Q: What is the target?

A: It is a NADAR domain-containing protein from Azospirillum, possibly just one domain of it. The site combines loops with neighbouring strands and helices. Every structure described here, and every gain, loss or lack of effect, is a computational estimate rather than a measurement.

Q: Here is the target sequence: MTQLINSFRGEFFFLSNFFPVVIWNGGIRYLSMEHAFQAAKTLDMAERRMIAELPTPGQAKRTGRKVTLRPDWEQVKLAMMERIVRRKFSIPSLAQRLIATFPAKIVEGNTWGDRYWGVCAGVGANHLGEILMKIRKELMEAVH

And here is the starting design, a 70-residue minibinder: DDEDDLDRFFEALYRQVAGANLSPADRERLLQLLQQLQRRARRSDNDDPGRTASKIARFLEFFQELAAQQ

Predicted structure:
């Protein structure tokens, strides 16, 4: 029984933003949470559609650094991440996999210094992990 | 790099198909389609990445629909 998930690799890669999954947001089809999140950084529909056409989440991440950043991004980014995670885990097979991680603590451990969404070197807010655990709890309650 | 990103993305797709509750025939068919799609995606003469992304998305939608019928 796993009590801590701190690496989104192997059997836990489905928790990663890079996991292949179709997510519809704002009428546009994305290939991963990373695509959808990077596209949400801009209000420009042409930029969003361009990101949706990228074959990999790595390309989406690199391209997302160049979009016309919406002026309210810092105010909405947490809510946007939560919305995108909810859409991913509305897929029944993925919802079941997320429920099956209970009661493990979910931490997005990383080595590239992300202390907002995850934890690096024991330090970070782990907002992505917190969102995942929040949605897991909600999914478990809805089954009852 | 882009090729490593693509390989990791397809590895995750292979693992999803291999782990899904599918008939052996459906699993084999989907794995063969993935191999063909990966070969197309790796070709350096493909200058239409949007077409590649569209094919991957259609595969995912088909796979998710098929797996949901189980």
């Amino acid at each position: 029984m796993t009590q801590l998930i701190n690496s989104f690799r192997g059997e836990f890669f489905f928790l990663s933003n890079f996991f292949p999954v179709v997510i519809w947001n704002g009428g546009i089809r994305y290939l991963s949470m990373e695509h959808a999140f990077q596209a949400a950084k801009t209000l420009d529909m042409a930029e969003r559609r361009m990101i949706a056409e990228l074959p990999t989440p790595g390309q989406a991440k690199r391209t997302g650094r160049k979009v016309t950043l919406r002026p309210d991004w810092e105010q909405v980014k947490l809510a946007m991440m939560e919305r995108i995670v909810r859409r991913k885990f509305s897929i029944p097979s993925l919802a079941q996999r997320l429920i099956a991680t209970f009661p493990a603590k979910i931490v997005e451990g990383n080595t590239w210094g992300d202390r907002y969404w995850g934890v690096c070197a024991g330090v970070g807010a782990n907002h992505l992990g917190e969102i995942l655990m929040k949605i897991r709890k909600e999914l478990m309650e809805a089954v009852h | 790099d882009d090729e490593d990103d693509l390989d990791r993305f397809f590895e995750a797709l292979y693992r999803q198909v291999a782990g899904a509750n599918l008939s052996p025939a459906d699993r084999e068919r989907l794995l063969q389609l993935l191999q063909q799609l990966q070969r197309r995606a790796r070709r350096s003469d493909n200058d239409d990445p949007g077409r590649t992304a569209s094919k991957i998305a259609r595969f995912l939608e088909f796979f998710q629909e098929l797996a949901a019928q189980q």

How do they meet?

A: Binder helices 1 and 3 lie against the target's loop residues P20, P55 and T56, with salt bridges to its R29 and R62. Each trial is compared with the parent, the best design so far.

Q: What does L to Y at position 13 do?

A: It is predicted to weaken binding greatly. This helix 1 residue touches target P20 either way, but binder F9 loses target L31. The larger, more polar ring may fit poorly, though the contacts hardly explain so large a drop.

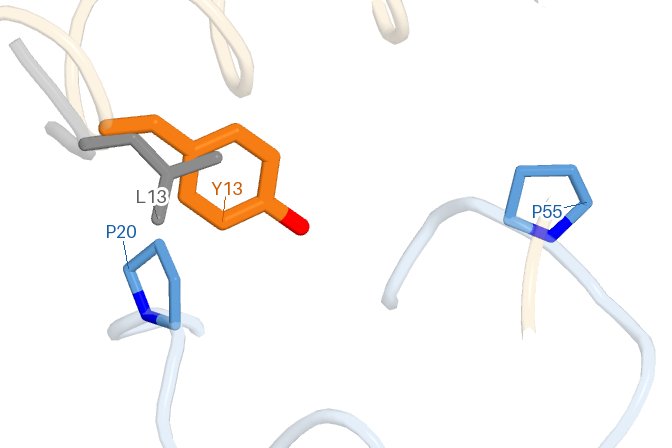
L13Y is shown near target P20 and P55, with the old side chain gray, the new one orange and target residues blue. In every panel, a dashed line is a polar contact in that particular model; a bond that most other predictions lack is treated as absent in the text.

Q: What about D to Y at position 2, Q to V at 16 and G to H at 50?

A: Predicted binding weakens sharply, and the binder cannot be placed reliably. In the parent, D2 pairs with target R62, Q16 touches F19 and hydrogen-bonds to the P20 backbone, and G50 grazes E53. Valine cannot make that hydrogen bond, but no substitution can be singled out.

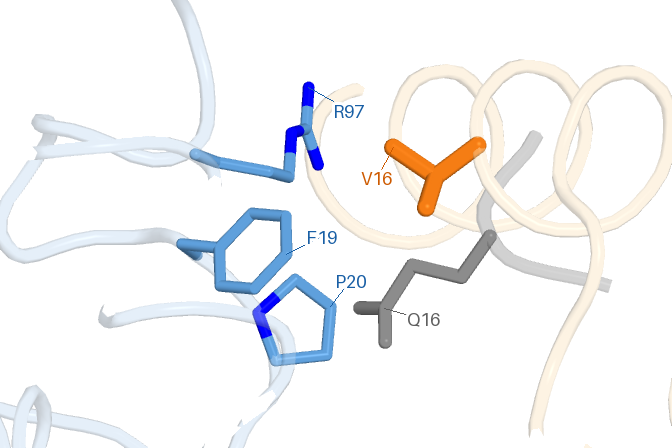
Q16V is overlaid on the parent's pose near target F19, P20 and R97.

Q: And D to N at position 2?

A: Binding is predicted to stay about the same. At the start of helix 1, the salt bridge to target R62 becomes a hydrogen bond, suggesting that a neutral polar partner suffices. The parent stays.

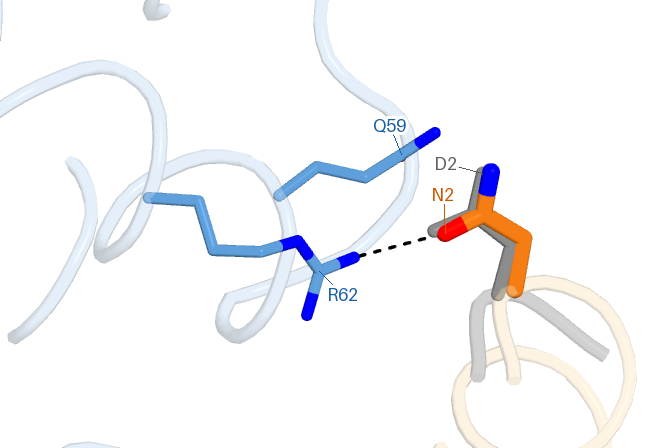
D2N is shown with target Q59 and R62.

Q: What happens with P to D at position 49?

A: A large weakening is predicted. Binder P49, early in helix 3, rests against target P55, while the variant has no dependable pose. Aspartate probably replaces that rigid, nonpolar contact poorly, especially near the target's acidic E53.

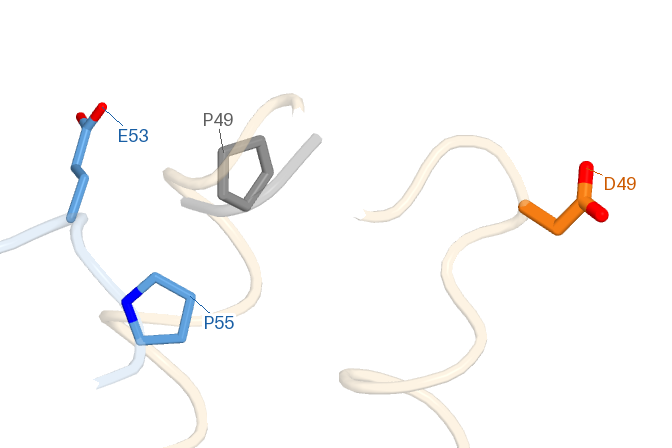
P49D is overlaid on the parent's pose beside target E53 and P55.

Q: How does D to Y at position 5 fare?

A: Predicted binding is essentially unchanged. This helix 1 residue trades target T56 and R62 for the aromatic F18 and W112. Binder R8 reaches target F13 and the like-charged R9, while binder F9 loses L31 and Q16 loses F19 and P20. Gains and losses may cancel, and the substitution is not kept.

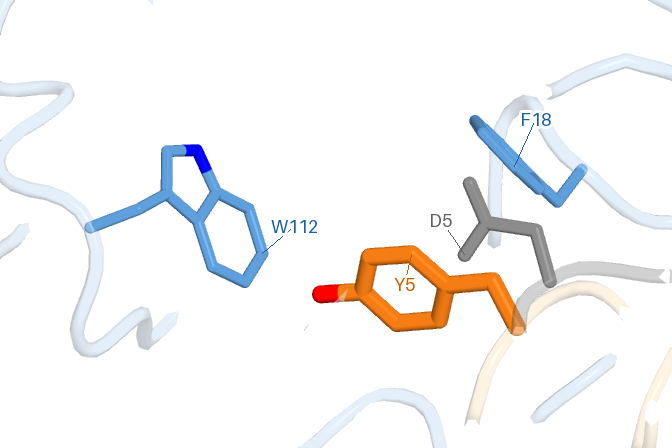
D5Y is shown near target F18 and W112, with the old binder overlaid on the new pose.

Q: Suppose F becomes Y at position 9, Q becomes R at 16 and L becomes K at 60?

A: Together they are predicted to weaken binding severely, leaving the pose uncertain. In the parent, all three border target P20, with F9 also reaching L31 and P57, and L60 reaching V21 and V22. A hydroxyl and two charges plausibly clash with this nonpolar surface.

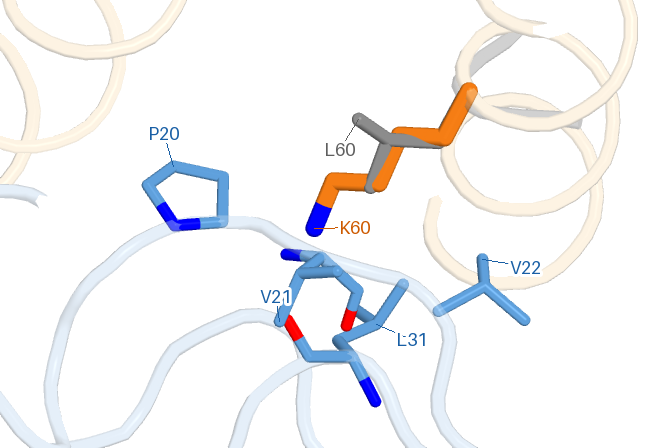
L60K is overlaid on the parent's pose near target P20, V21, V22 and L31.

Q: What of D to N at position 5, A to D at 12 and A to K at 57?

A: The prediction is much weaker binding. Binder N5 loses the R62 salt bridge and only brushes T56. D12 puts a charge against target F13 and P20, which may be costly. In helix 3, K57 extends from target R29 to V22 and L31 and hydrogen-bonds to the R29 and A52 backbones, yet these additions do not rescue the combination.

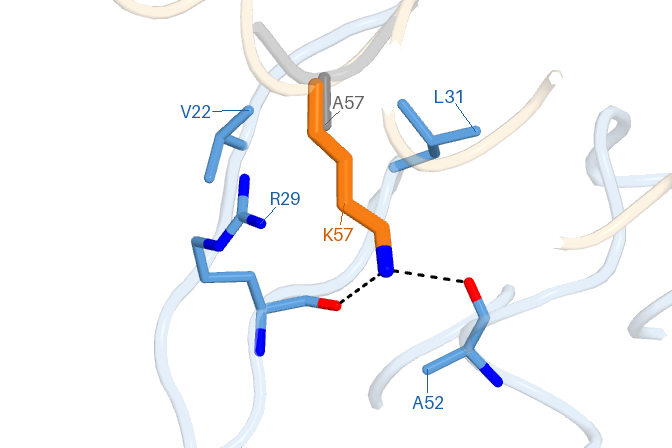
A57K is shown with target V22, R29, L31 and A52.

Q: And D to N at position 5, with L to F at 13 and A to M at 57?

A: This set is predicted to weaken binding. Binder N5 moves to target F18, F13 keeps the P20 contact, and M57 spreads over V22, R29, Y30 and L31. Binder R8, F9 and Q16 change partners as they do with tyrosine at 5. Added bulk at 13 or 57 may be unwelcome, but neither is isolated here.

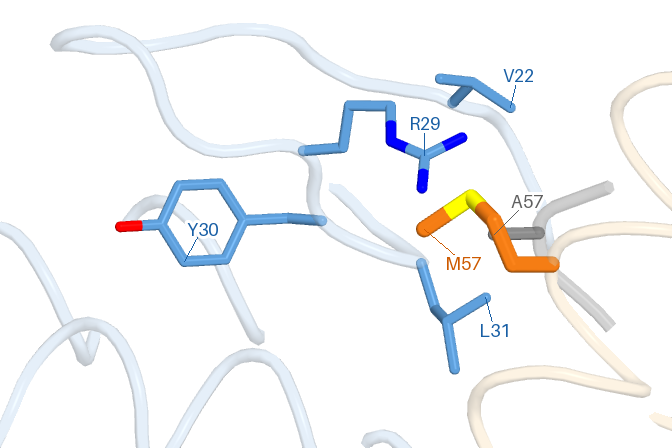
A57M is shown with target V22, R29, Y30 and L31.

Q: What does E to D at position 61 do?

A: It weakens predicted binding. This helix 3 residue keeps its salt bridge to target R29 but stops nestling against V22 and R29, and binder D5 loses T56. Glutamate's extra methylene seems to matter alongside its charge.

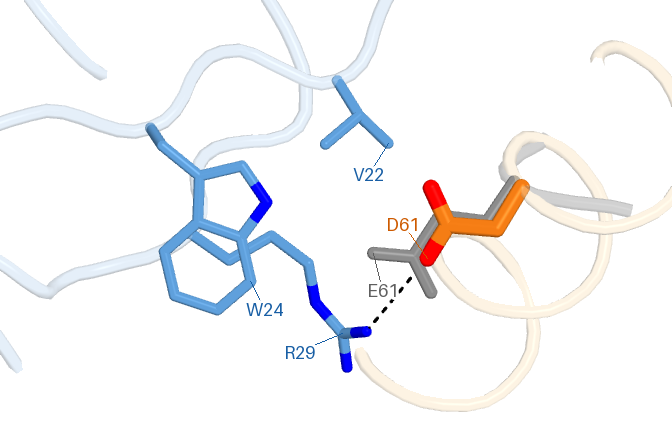
E61D is shown with target V22, W24 and R29.

Q: What if E to D at position 61 comes with L to V at 6 and F to M at 9?

A: Binding is predicted to weaken far more. Binder D61 again keeps only its salt bridge, the shorter V6 scarcely reaches target T56, and M9 swaps L31 and P57 for P55 and T56 while retaining P20. Either helix 1 substitution could contribute to the extra loss.

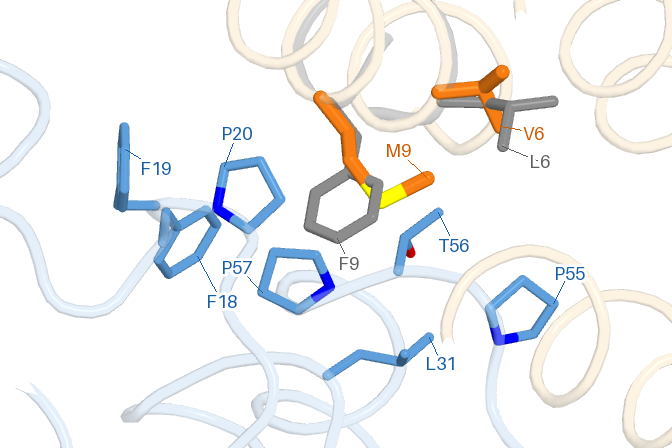
F9M and L6V are shown near target P20, L31, P55, T56 and P57.

Q: How about F to L at position 9?

A: This is predicted to strengthen binding, and it becomes the parent. Binder L9 keeps target P20 and exchanges L31 and P57 for T56, while binder I56 gains P55. A compact, branched side chain may let both helices settle against these loops.

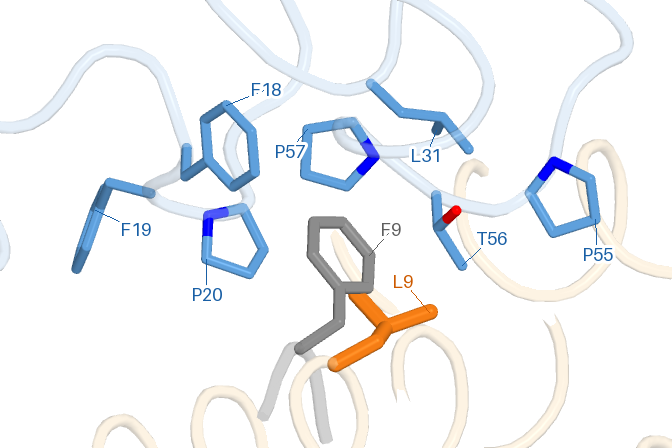
F9L is shown near target P20, L31, P55, T56 and P57.

Q: What follows from D to E at position 5, A to I at 12 and A to E at 67?

A: Much weaker binding is predicted, with no trustworthy pose. In the parent, D5 meets target T56 and R62, A12 lies against F13 and P20, and A67 has no stable partner. Isoleucine could crowd the space at 12, but that is an inference.

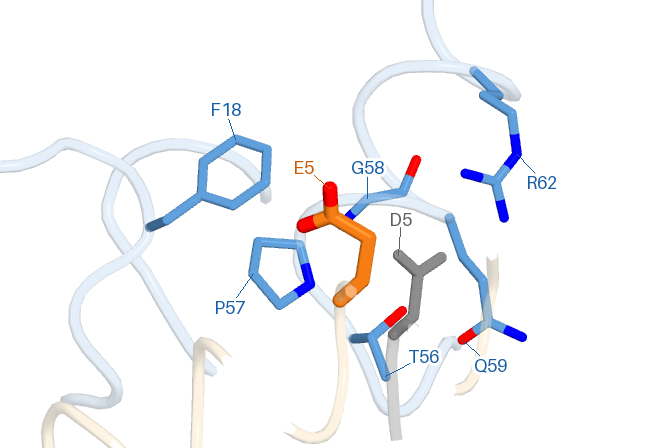
D5E is overlaid on the parent's pose near target T56, Q59 and R62.

Q: And L to Q at position 60, E to M at 61 and Q to T at 64?

A: These helix 3 substitutions are predicted to weaken binding drastically, and the placement is unreliable. The parent's L60 covers target P20, V21 and V22, E61 pairs with R29, and Q64 skims V21, V22 and I91. Losing both a hydrophobic contact and a salt bridge is a plausible cause.

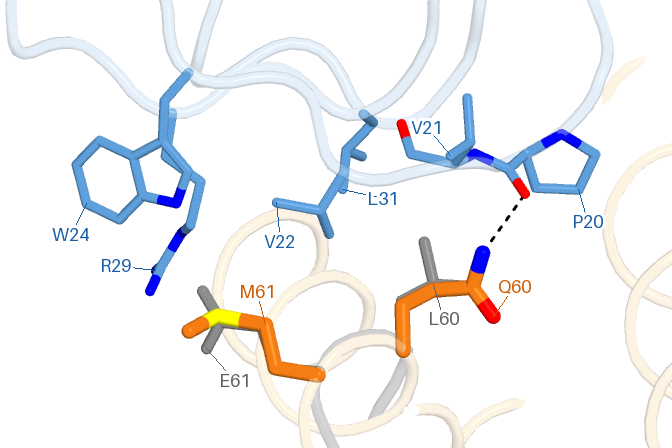
L60Q and E61M are shown near target P20, V21, V22 and R29.

Q: What does D to E at position 5 do alone?

A: It makes little difference to predicted binding and is not kept. E5 retains target T56 and R62 and adds a hydrogen bond to T56, while binder L9 loses T56 and I56 loses P55. This substitution alone therefore does not explain the drop seen with I12 and E67.

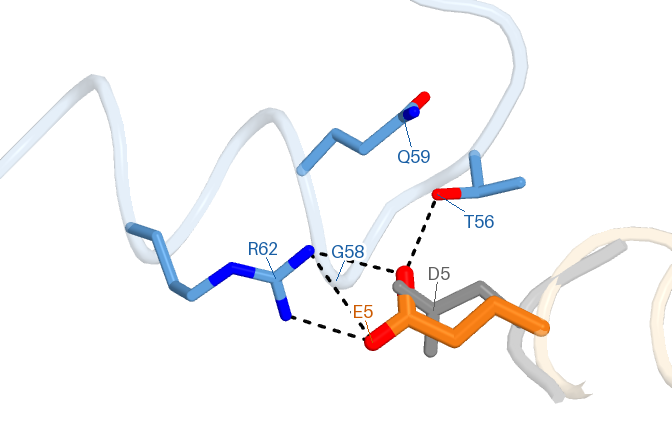
D5E is shown with target T56, G58, Q59 and R62.

Q: What about A to G at position 57, R to D at 58 and A to E at 67?

A: The trio is predicted to strengthen binding and becomes the parent. Binder G57 withdraws to a light touch on target R29, D58 replaces a like charge near R29 with a salt bridge, and E67 gains a hydrogen bond to S93. Further hydrogen bonds join the binder's S54 backbone to R29, E61 to W24, and Q64 to the V22 backbone. Less bulk and matched charge may seat helix 3 better, though the credit cannot be divided.

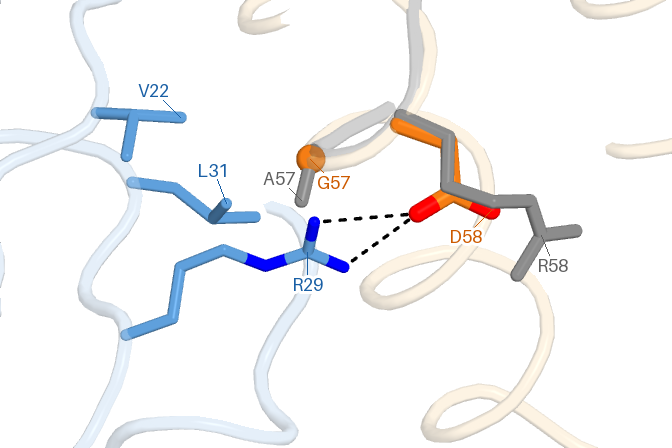
A57G and R58D are shown with target V22, R29 and L31.

Q: And Q to R at position 38, G to P at 50 and R to P at 51?

A: Weaker binding is predicted. Position 38, in helix 2, and position 51 have no lasting target contact before or after. Position 50 loses its faint touch on target E53, and binder P49 loses P55. Consecutive prolines may distort the start of helix 3.

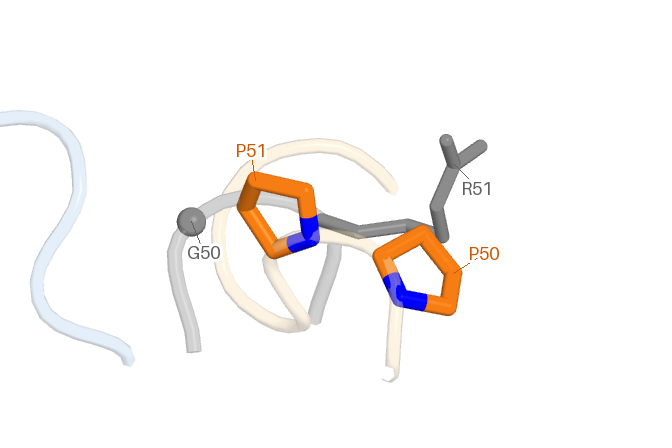
G50P and R51P are shown with the old binder overlaid on the new pose and no target residue close enough to draw.

Q: What about D to E at position 5, L to M at 13 and P to G at 49?

A: They are predicted to weaken binding substantially, and no convincing pose emerges. The parent uses these positions to meet target T56 and R62, P20, and P55, respectively. E5 is neutral alone in an earlier parent, so suspicion falls on methionine's fit or the loss of proline's ring.

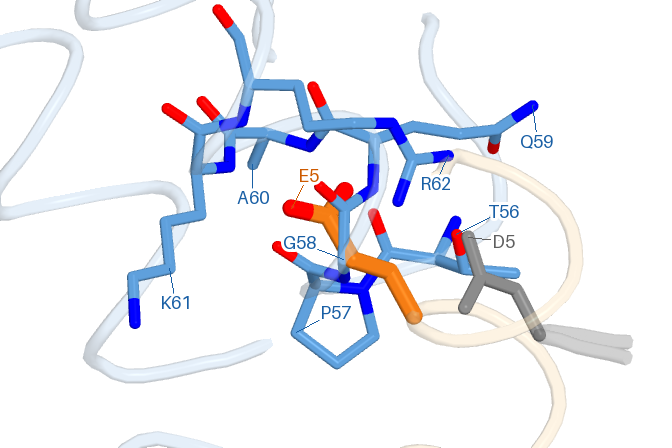
D5E is overlaid on the parent's pose near target T56, Q59 and R62.

Q: Which design is best overall?

A: It carries F to L at position 9, A to G at 57, R to D at 58 and A to E at 67. It is predicted to bind far more strongly than the start, with a confidently modelled interface.

Its sequence is: DDEDDLDRLFEALYRQVAGANLSPADRERLLQLLQQLQRRARRSDNDDPGRTASKIGDFLEFFQELEAQQ

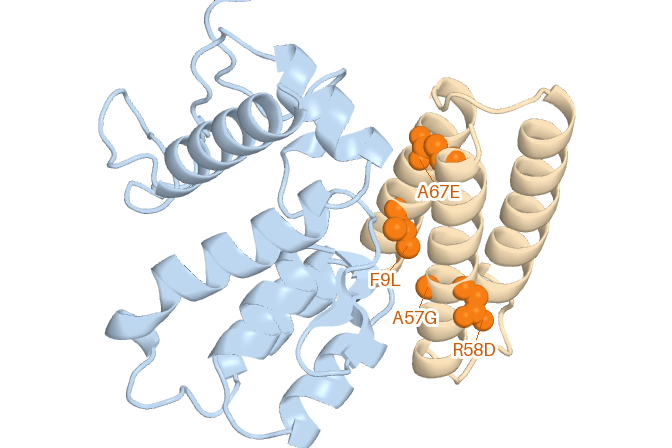
The final complex shows the target in pale blue, the binder in pale orange and side chains differing from the start as orange spheres.

Q: What does this target want from a binder?

A: The predictions favor a nonpolar core against target P20, P55 and T56, made of binder leucines at 6, 9, 13 and 60, A12, I56 and P49. Around it, they favor glutamate at 61 and, as a group, glycine at 57, aspartate at 58 facing target R29 and glutamate at 67 facing S93. Binder Q16 and Q64 supply hydrogen bonds to the target backbone, while positions 2 and 5, near target R62, tolerate some change.

Single substitutions argue against tyrosine at 13 and aspartate at 49 or 61. Combined ones suggest, less certainly, avoiding polar residues at 60, charge or bulk at 12, long side chains at 57, and prolines at 50 and 51.